Minibinder variants against a putative pre-16S rRNA nuclease

The target was a putative pre-16S rRNA nuclease from Bacillota, or possibly one domain of it.

Target sequence: MSYIGIDFGDKRIGIAKSDGHIATIVTTIEVTGIKDAVKKTADIIKEHNAKTVVIGIPKNMDSTEGYRSKRTREFGKLLEEETGITPVYFDERLTTSQAYVYMNETDFRSKKRKGVIDALSAKIILQDYLDFQKNKANQ

The site combined a short strand with neighboring helices, offering hydrophobic side chains alongside positively charged ones. A 66-residue minibinder met it with its first and fourth helices.

Starting binder sequence: SPDLEVLLQLVTDVLEEQGRSDATIREYHDFIRRNVRGDRIDVAAVERRFPNPLVIMLARLLMPNQ

Predicted starting complex, target first:
């Protein structure tokens, strides 16, 4: 089974892949708007023959959805139209990695990294989704 | 591997924020590379040589243990 994990952003998109066990980094793509983002991401989804697409959703800590979450859902709807695959939205607050929490809390993401954090985030999102699905299946 | 490249870039960032020299950063990179086989890392060896909690956390996150 083939999975693609996505960390959506307005300028850069982190992408990870998995066969269902271990998530690994594919790349970070630079994009110039939502239509460009959809086209480039759809090409990668098709290249990898993905059956499941997982998109991280950045909800506020009070469970409300802000501007970034709404942009992410807009991206996901257009991506579904382009690929025929209904994406799974995975709540980024459910990630439990200490490194991920540390990087977000220390503003590490705003530093001079071109896409490194986006790629890592996509890997974490996808891995946490897979682990979550495995735990549900065992219940 | 892209995961190793990301690990090495993040290790550089951590060490620069800790005020470590370029020579020290190269030493970390070289040792990490020597302890990677395929997509796996010998985290215990890296931890014994460099007991740096943030570096070890990143290594565990990005690469499966040998």
């Amino acid at each position: 089974m083939s999975y693609i994990g996505i960390d959506f952003g307005d300028k850069r998109i982190g992408i990870a892949k998995s066969d269902g066990h271990i998530a690994t980094i594919v790349t970070t793509i630079e994009v110039t708007g939502i239509k460009d983002a959809v086209k480039k991401t759809a090409d990668i989804i098709k290249e990898h023959n993905a059956k499941t697409v997982v998109i991280g959703i950045p909800k506020n800590m009070d469970s409300t959805e802000g501007y970034r979450s709404k942009r992410t859902r807009e991206f996901g709807k257009l991506l579904e139209e382009e690929t025929g695959i209904t994406p799974v939205y995975f709540d980024e607050r459910l990630t439990t990695s200490q490194a991920y929490v540390y990087m977000n809390e220390t503003d590490f993401r705003s530093k001079k990294r071109k896409g490194v954090i986006d790629a890592l985030s996509a890997k974490i999102i996808l891995q946490d989704y897979l682990d979550f699905q495995k735990n549900k299946a065992n219940q | 591997s892209p995961d190793l490249e990301v690990l090495l870039q993040l290790v550089t960032d951590v060490l620069e924020e800790q005020g470590r020299s370029d020579a020290t950063i190269r030493e970390y990179h070289d040792f990490i590379r020597r302890n990677v086989r395929g997509d796996r890392i010998d985290v215990a060896a890296v931890e014994r040589r460099f007991p740096n909690p943030l570096v070890i956390m990143l290594a565990r996150l990005l690469m499966p243990n040998q």

Binder helix 1 ran from the target strand at Thr24 and Ile25 past Val116 to Arg113 and Lys111. Helix 4 lay against target Gln98, Ala99, Met103, Leu120, Lys123 and Ile124. All structures here were modeled, and every verdict on binding is a prediction drawn from them, not a measurement. Each step was made from the best design so far and compared with it.

Step 1 made D3N and E17D in helix 1, and predicted affinity for the target was reduced. Binder Asp3 had rested against target Thr24 and Ile25, hydrogen-bonded to the Ile25 backbone and formed a salt bridge with Lys123, while binder Glu17 paired with target Lys111. The variant could not be placed reliably. Losing the charge at position 3 was a plausible cause, though it was not tested alone.

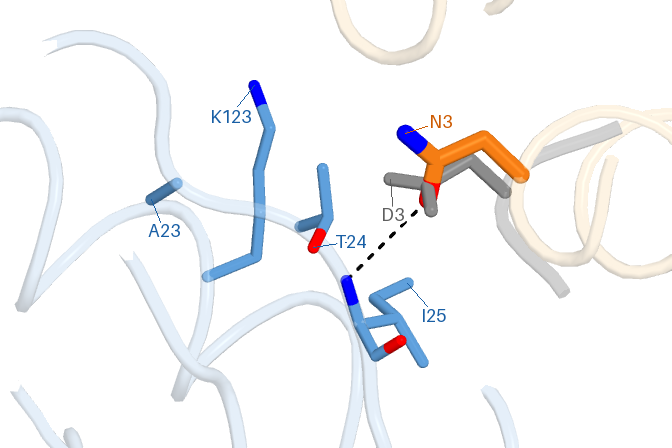
D3N beside target Thr24, Ile25 and Lys123, with the old side chain gray, the new one orange and target residues blue. Throughout, dashed lines are the polar contacts of just the one model drawn; only those that persist from model to model count as bonds in the text.

Carrying P2S and L54F in step 2, the binder formed a weaker predicted interaction than the starting design. Its Pro2 had touched target Ile25, whereas Leu54, in helix 4, had no consistent partner. Serine offers less nonpolar surface and phenylalanine needs more room, but the modeled placement was too uncertain to implicate either.

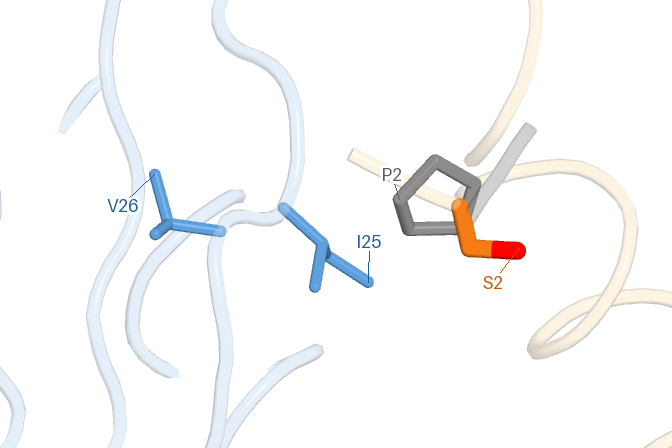
P2S near target Ile25 and Val26.

Step 3, D13F in helix 1, was flagged as a predicted affinity gain. Binder Asp13 had formed a salt bridge with target Arg113. Phenylalanine gave up that pairing but stayed against the arginine and also reached target Phe108. An aromatic ring can cover both another ring and the long arginine side chain, which was probably worth more than an exposed ion pair. D13F was carried forward.

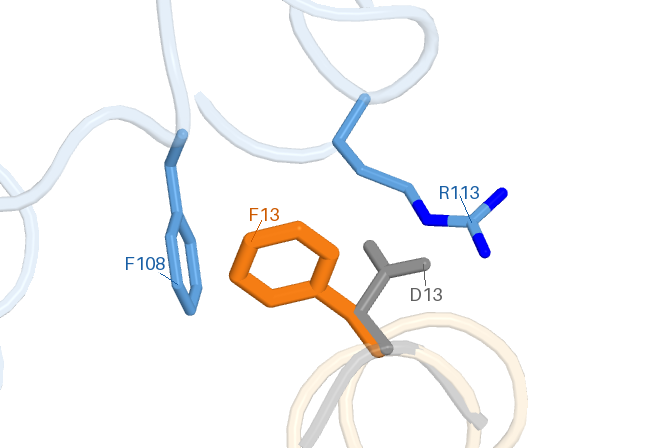
D13F with target Phe108 and Arg113.

Introducing E17D and L54K in step 4 improved predicted binding. Binder Glu17 by then had no steady partner, and the shorter aspartate formed a salt bridge with target Arg113. Lys54 lay against target Tyr102, as Leu54 had come to do. Binder Phe13 gained target Val116, binder Val6 lost it, and binder Val14 met Tyr102. The new ion pair may have helped, but neither mutation was isolated. Both were kept.

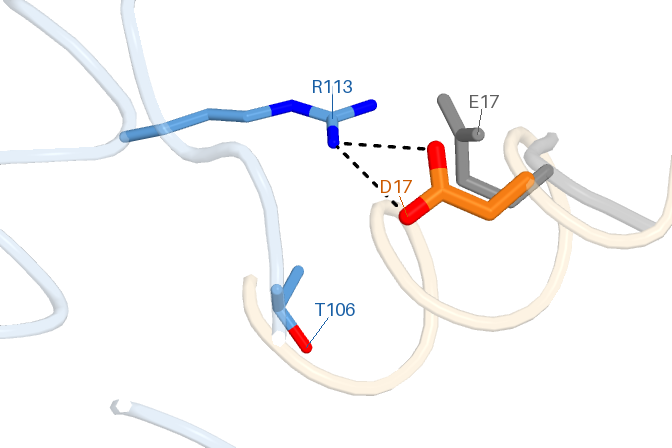
E17D with target Thr106 and Arg113.

After L61F in step 5, modeled affinity fell. Binder Leu61, in helix 4, had sat among target Ala99, Leu120 and Ile124. Phenylalanine retained those neighbors and added Lys123, while binder Leu58 reached target Tyr102. The added contacts did not explain the loss; the ring may simply have been too bulky to sit comfortably.

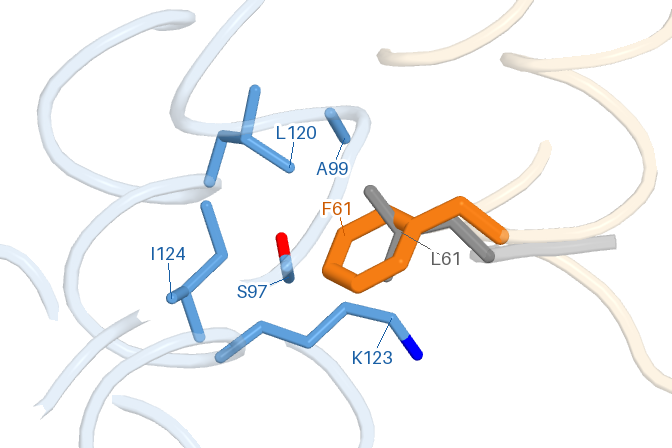
L61F among target Ala99, Leu120, Lys123 and Ile124.

With V6K and D17P in step 6, the computed interaction was far weaker than that of the best design so far. Binder Val6 had contacted target Ile25, and Asp17 had paired with target Arg113. No dependable complex emerged. Lysine put a charge beside a hydrophobic surface, while proline removed an acid and could have distorted helix 1.

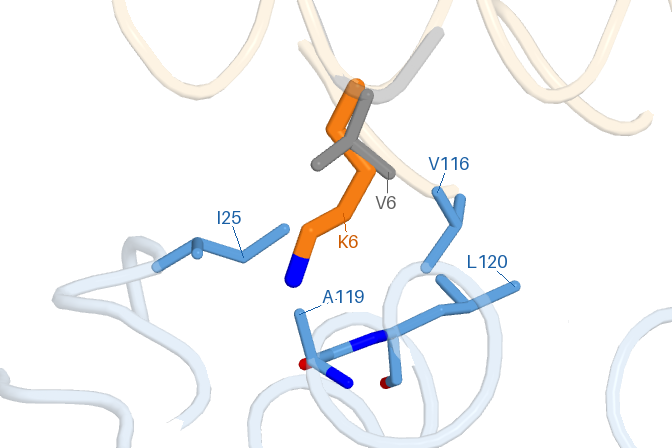
V6K, overlaid on the earlier design's pose, near target Ile25, Val116 and Leu120.

Step 7 combined D3A and L10R and was flagged for a large predicted loss of affinity. Alanine could not supply the polar links from binder Asp3 to target Ile25 and Lys123. Arginine replaced the leucine that had covered target Val116, bringing positive charge to an already basic site. Either could explain why the binder had no convincing position.

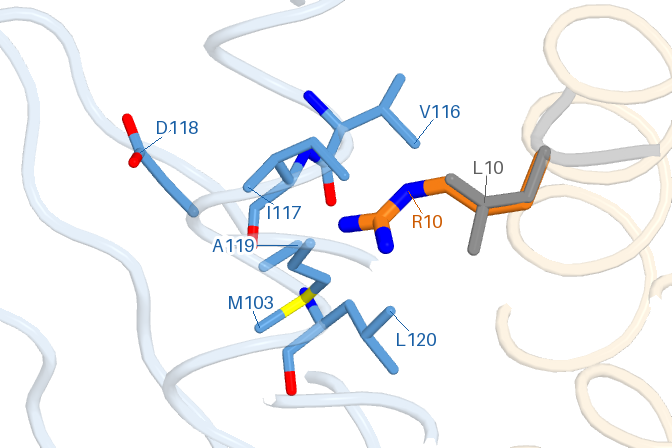
L10R, overlaid on the earlier design's pose, near target Val116, Ile117 and Leu120.

Introducing L10V and D17R in step 8 brought a steep decline in predicted binding. The new contacts could not be trusted. Valine has less reach toward target Val116 than leucine, and arginine at binder position 17 would be expected to repel target Arg113, which the aspartate had attracted.

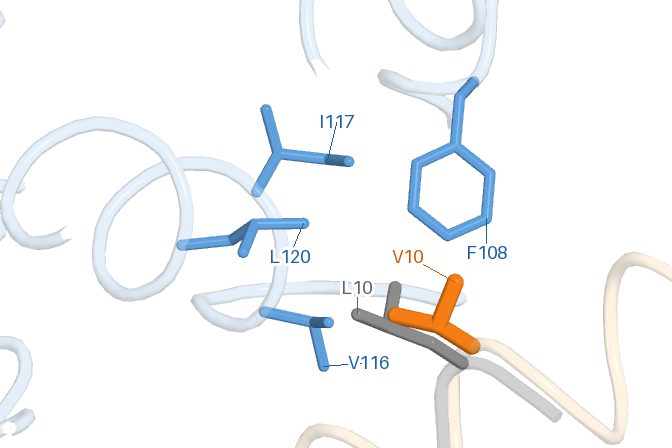
L10V with target Phe108, Val116, Ile117 and Leu120.

Predicted affinity after D3Q and D17W in step 9 was greatly reduced. These removed acids from opposite ends of helix 1, the partners of target Lys123 and Arg113, and the binder's placement became uncertain. Glutamine can hydrogen-bond and tryptophan can stack, but neither forms a salt bridge, so lost charge pairing was a reasonable suspect.

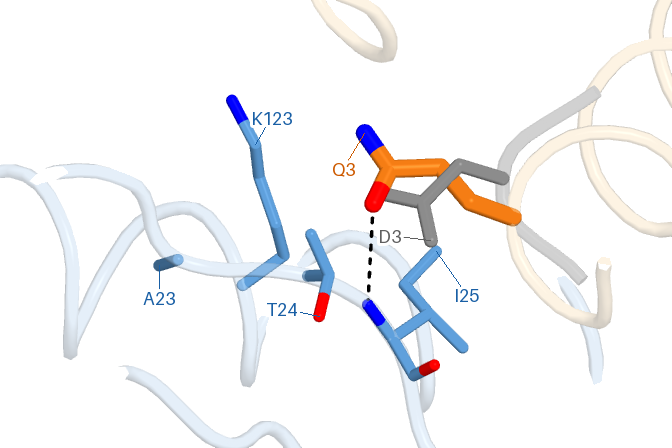
D3Q beside target Thr24, Ile25 and Lys123.

Carrying F13Y and L61F in step 10, the binder had a far weaker modeled interaction. Its Tyr13 kept target Phe108 and Arg113 and hydrogen-bonded to the Lys112 backbone, but lost Val116. Binder Leu10 gained Phe108, and Phe61 repeated its step 5 contacts. Since L61F alone had cost less, tyrosine probably added to the damage, perhaps by drawing the ring away from Val116.

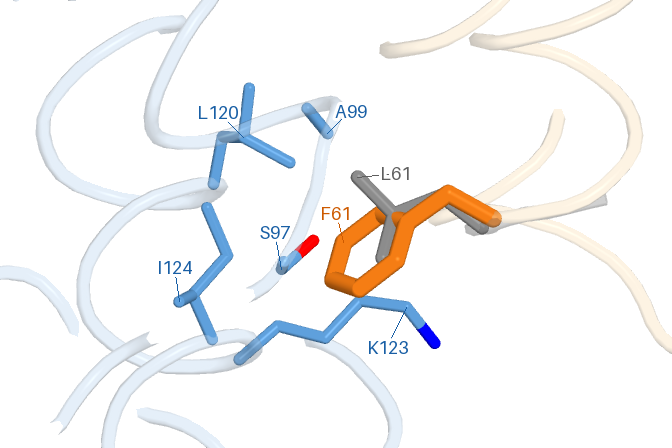
L61F with target Ser97, Ala99, Leu120, Lys123 and Ile124.

The flag on F13D and M57V in step 11 was a large predicted affinity loss. Binder Asp13 regained its salt bridge to target Arg113 but gave up Phe108 and Val116, and binder Glu16 lost its own bridge to that arginine. In helix 4, Met57 had spanned target Gln98, Ala99 and Tyr102, whereas valine reached only Tyr102. Thinner nonpolar coverage from both helices was the likely cost.

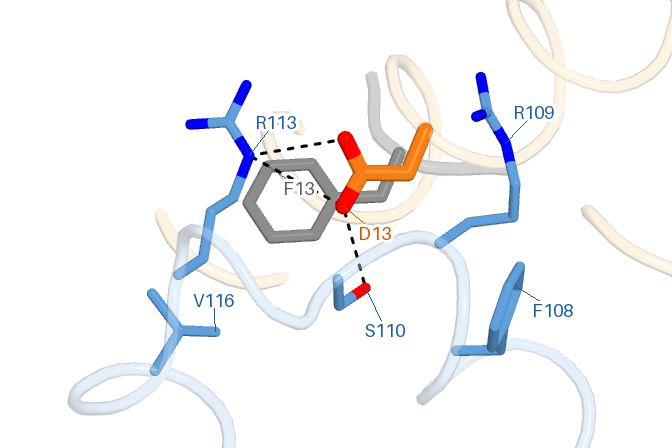
F13D near target Phe108, Arg113 and Val116.

Step 12 introduced P2L and F13D, and predicted binding declined. Binder Leu2 touched target Ile25 just as proline had. Asp13 again paired with target Arg113, while binder Glu16 and Asp17 both lost their bridges to it. Another acid thus seemed to compete for the same arginine while sacrificing the ring's packing.

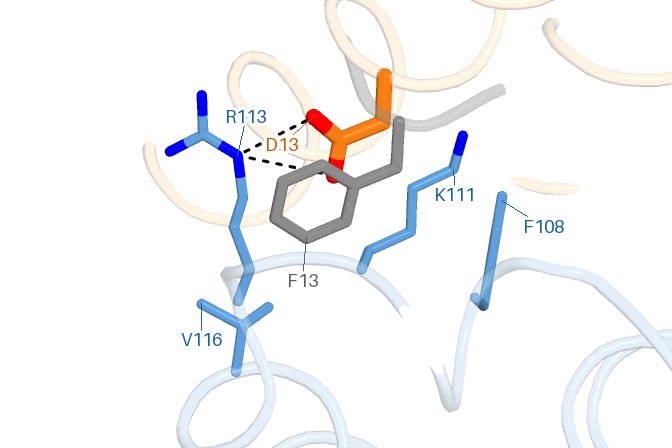
F13D with target Phe108, Lys111, Arg113 and Val116.

After P2W and D3T in step 13, computed affinity dropped sharply. Both original residues had lain against target Ile25, and the variant found no well-defined seat. Threonine lacked the charge to pair with target Lys123, and tryptophan may have crowded the strand.

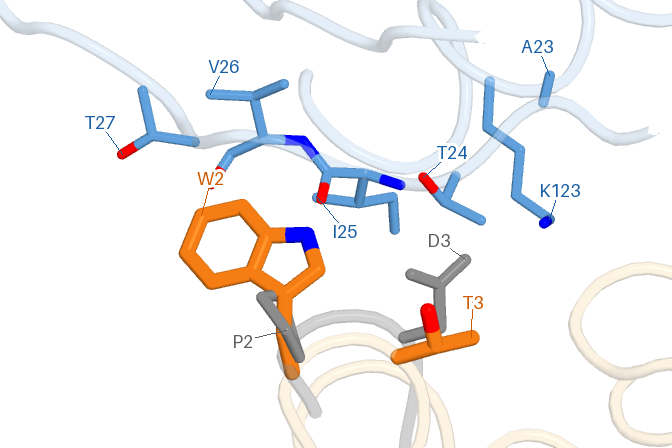
P2W and D3T, overlaid on the earlier design's pose, beside target Thr24, Ile25, Val26 and Lys123.

With V14Y and L61T in step 14, the predicted interaction was stronger than that of the best design so far. Binder Val14 had rested against target Tyr102, which the new tyrosine only grazed. Binder Thr61 kept target Ala99 and Ile124 but lost Leu120. These sparser contacts did not account for the gain, and neither mutation could be credited separately. Both were carried forward.

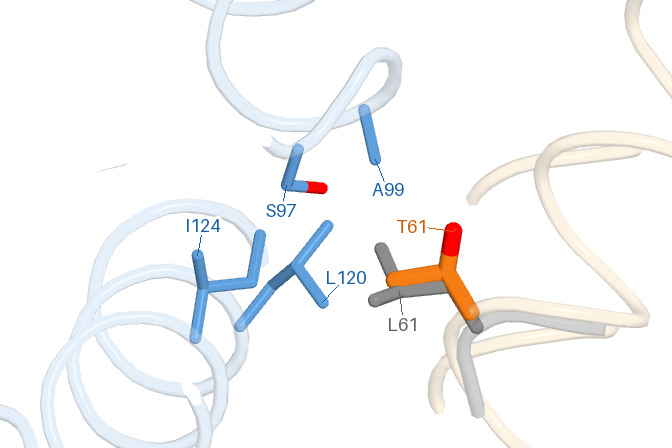
L61T among target Ser97, Ala99, Leu120 and Ile124.

Step 15, D17V with M57Y, was flagged for a large loss in modeled affinity. Binder position 17 traded its salt bridge with target Arg113 for contact with target Asp107. Tyr57 kept methionine's neighbors and added hydrogen bonds to the backbone of target Gln98 and Ala99. Those bonds apparently could not offset the lost ion pair, the stiffer and bulkier side chain, or both.

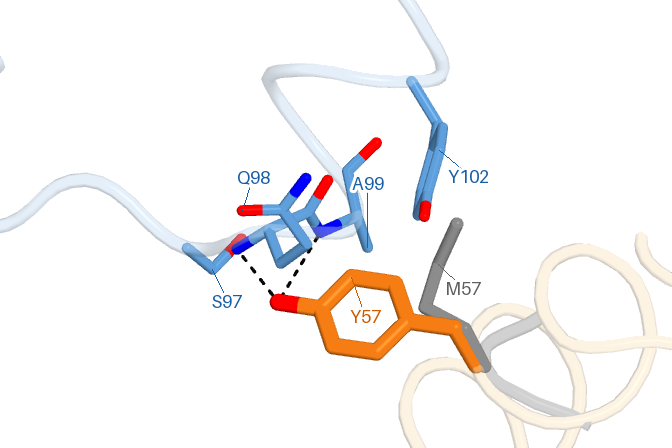
M57Y with target Gln98, Ala99 and Tyr102.

Introducing L10V and M57I in step 16 lowered predicted binding. Binder Leu10 had sat against target Val116, whereas valine merely brushed Val116, Ile117 and Leu120. Binder Ile57 retained target Gln98, Ala99 and Tyr102. Looser packing at position 10 may have contributed, as may the beta-branching of both replacements, which is less favorable in helices.

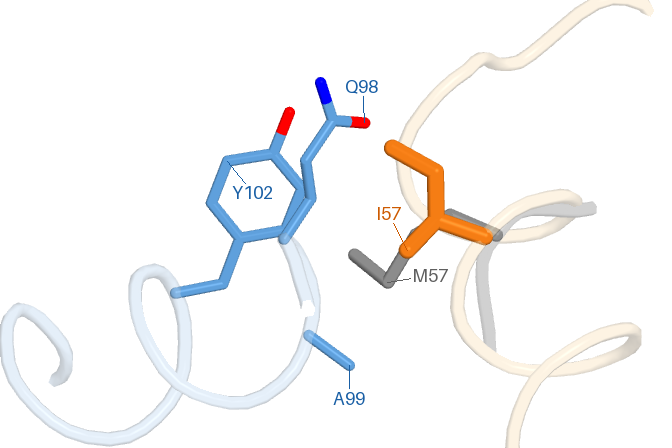
M57I with target Gln98, Ala99 and Tyr102.

Expected affinity after M57Q and L62H in step 17 was much reduced. Binder Leu62 had lain against target Leu120 and Lys123, with a hydrogen bond from its backbone to the lysine. The variant's orientation was unresolved. Both mutations made the contact face of helix 4 more polar, probably making it costlier to bury.

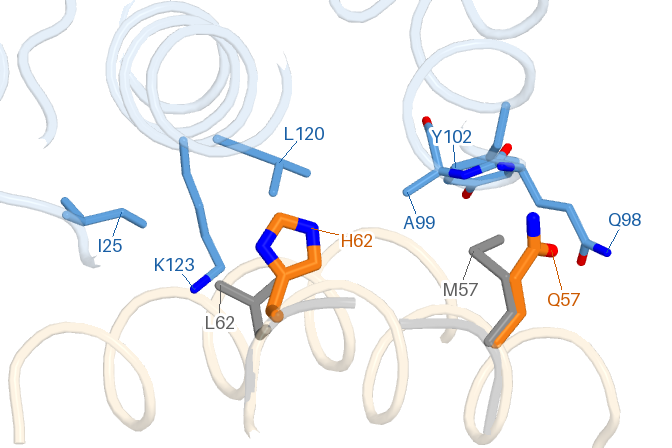
M57Q and L62H, overlaid on the earlier design's pose, near target Ala99, Tyr102, Leu120 and Lys123.

Carrying Q9E and L62V in step 18, the binder formed a far weaker predicted interaction. Its Glu9 still touched target Val116. Val62 kept target Leu120 and the backbone hydrogen bond but no longer packed against Lys123. Binder Phe13, Asp17 and Pro64 also lost target Val116, Arg113 and Ile22, respectively, suggesting that these modest substitutions shifted the wider interface.

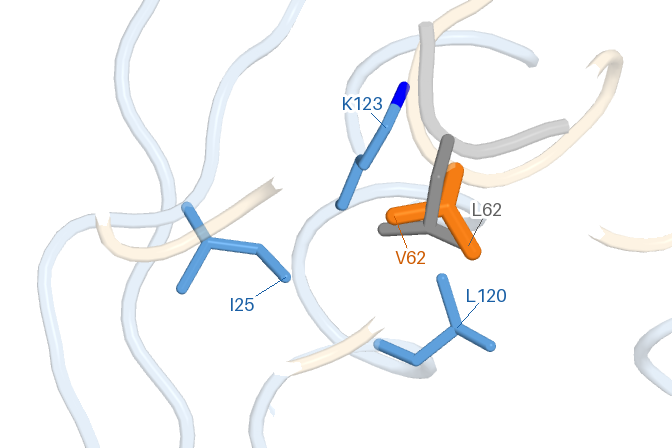
L62V beside target Ile25, Leu120 and Lys123.

Step 19, F13L with K54T, was flagged as a predicted affinity loss. Binder Leu13 held target Phe108 and Arg113 but missed Val116, while Thr54 stayed against target Tyr102. The bridge from binder Asp17 to Arg113 also disappeared. Leucine may have covered this patch less fully than phenylalanine, although K54T could have shared the cost.

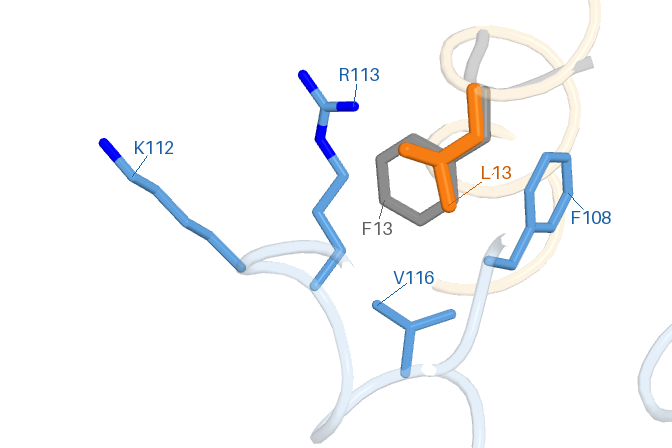
F13L with target Phe108, Arg113 and Val116.

The best design overall came from step 14. It carried D13F, V14Y, E17D, L54K and L61T, had a confidently modeled interface, and was predicted to bind far better than the start.

Final binder sequence: SPDLEVLLQLVTFYLEDQGRSDATIREYHDFIRRNVRGDRIDVAAVERRFPNPKVIMLARTLMPNQ

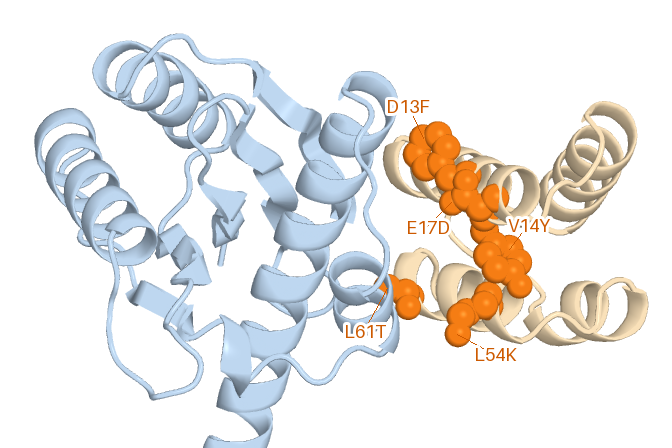
The final complex, with the target pale blue, the binder pale orange and side chains that differ from the start as orange spheres.

Along binder helix 1, the predictions favored a hydrophobic center with acids at either end. Asp3 joined the target strand and Lys123, while Glu16 and Asp17 paired with target Arg113. Every variant that replaced Asp3 or Asp17 fared worse, though each carried a second mutation. Between them, binder Val6 and Leu10 covered target Ile25 and Val116, assisted by Pro2 and Gln9. Phe13, spanning target Phe108, Arg113 and Val116, was the only gain traced to a single mutation.

Along binder helix 4, the predictions favored flexible, nonpolar Met57 over target Gln98, Ala99 and Tyr102, and Leu62 against target Leu120 and Lys123. They accommodated lysine at binder position 54 and a compact threonine at 61. They argued against phenylalanine at 61 or aspartate at 13 and, less directly, against positive charge at 6, 10 or 17 and shorter or more polar residues at 10, 57 and 62. Extra contacts or hydrogen bonds alone were a poor guide to predicted affinity.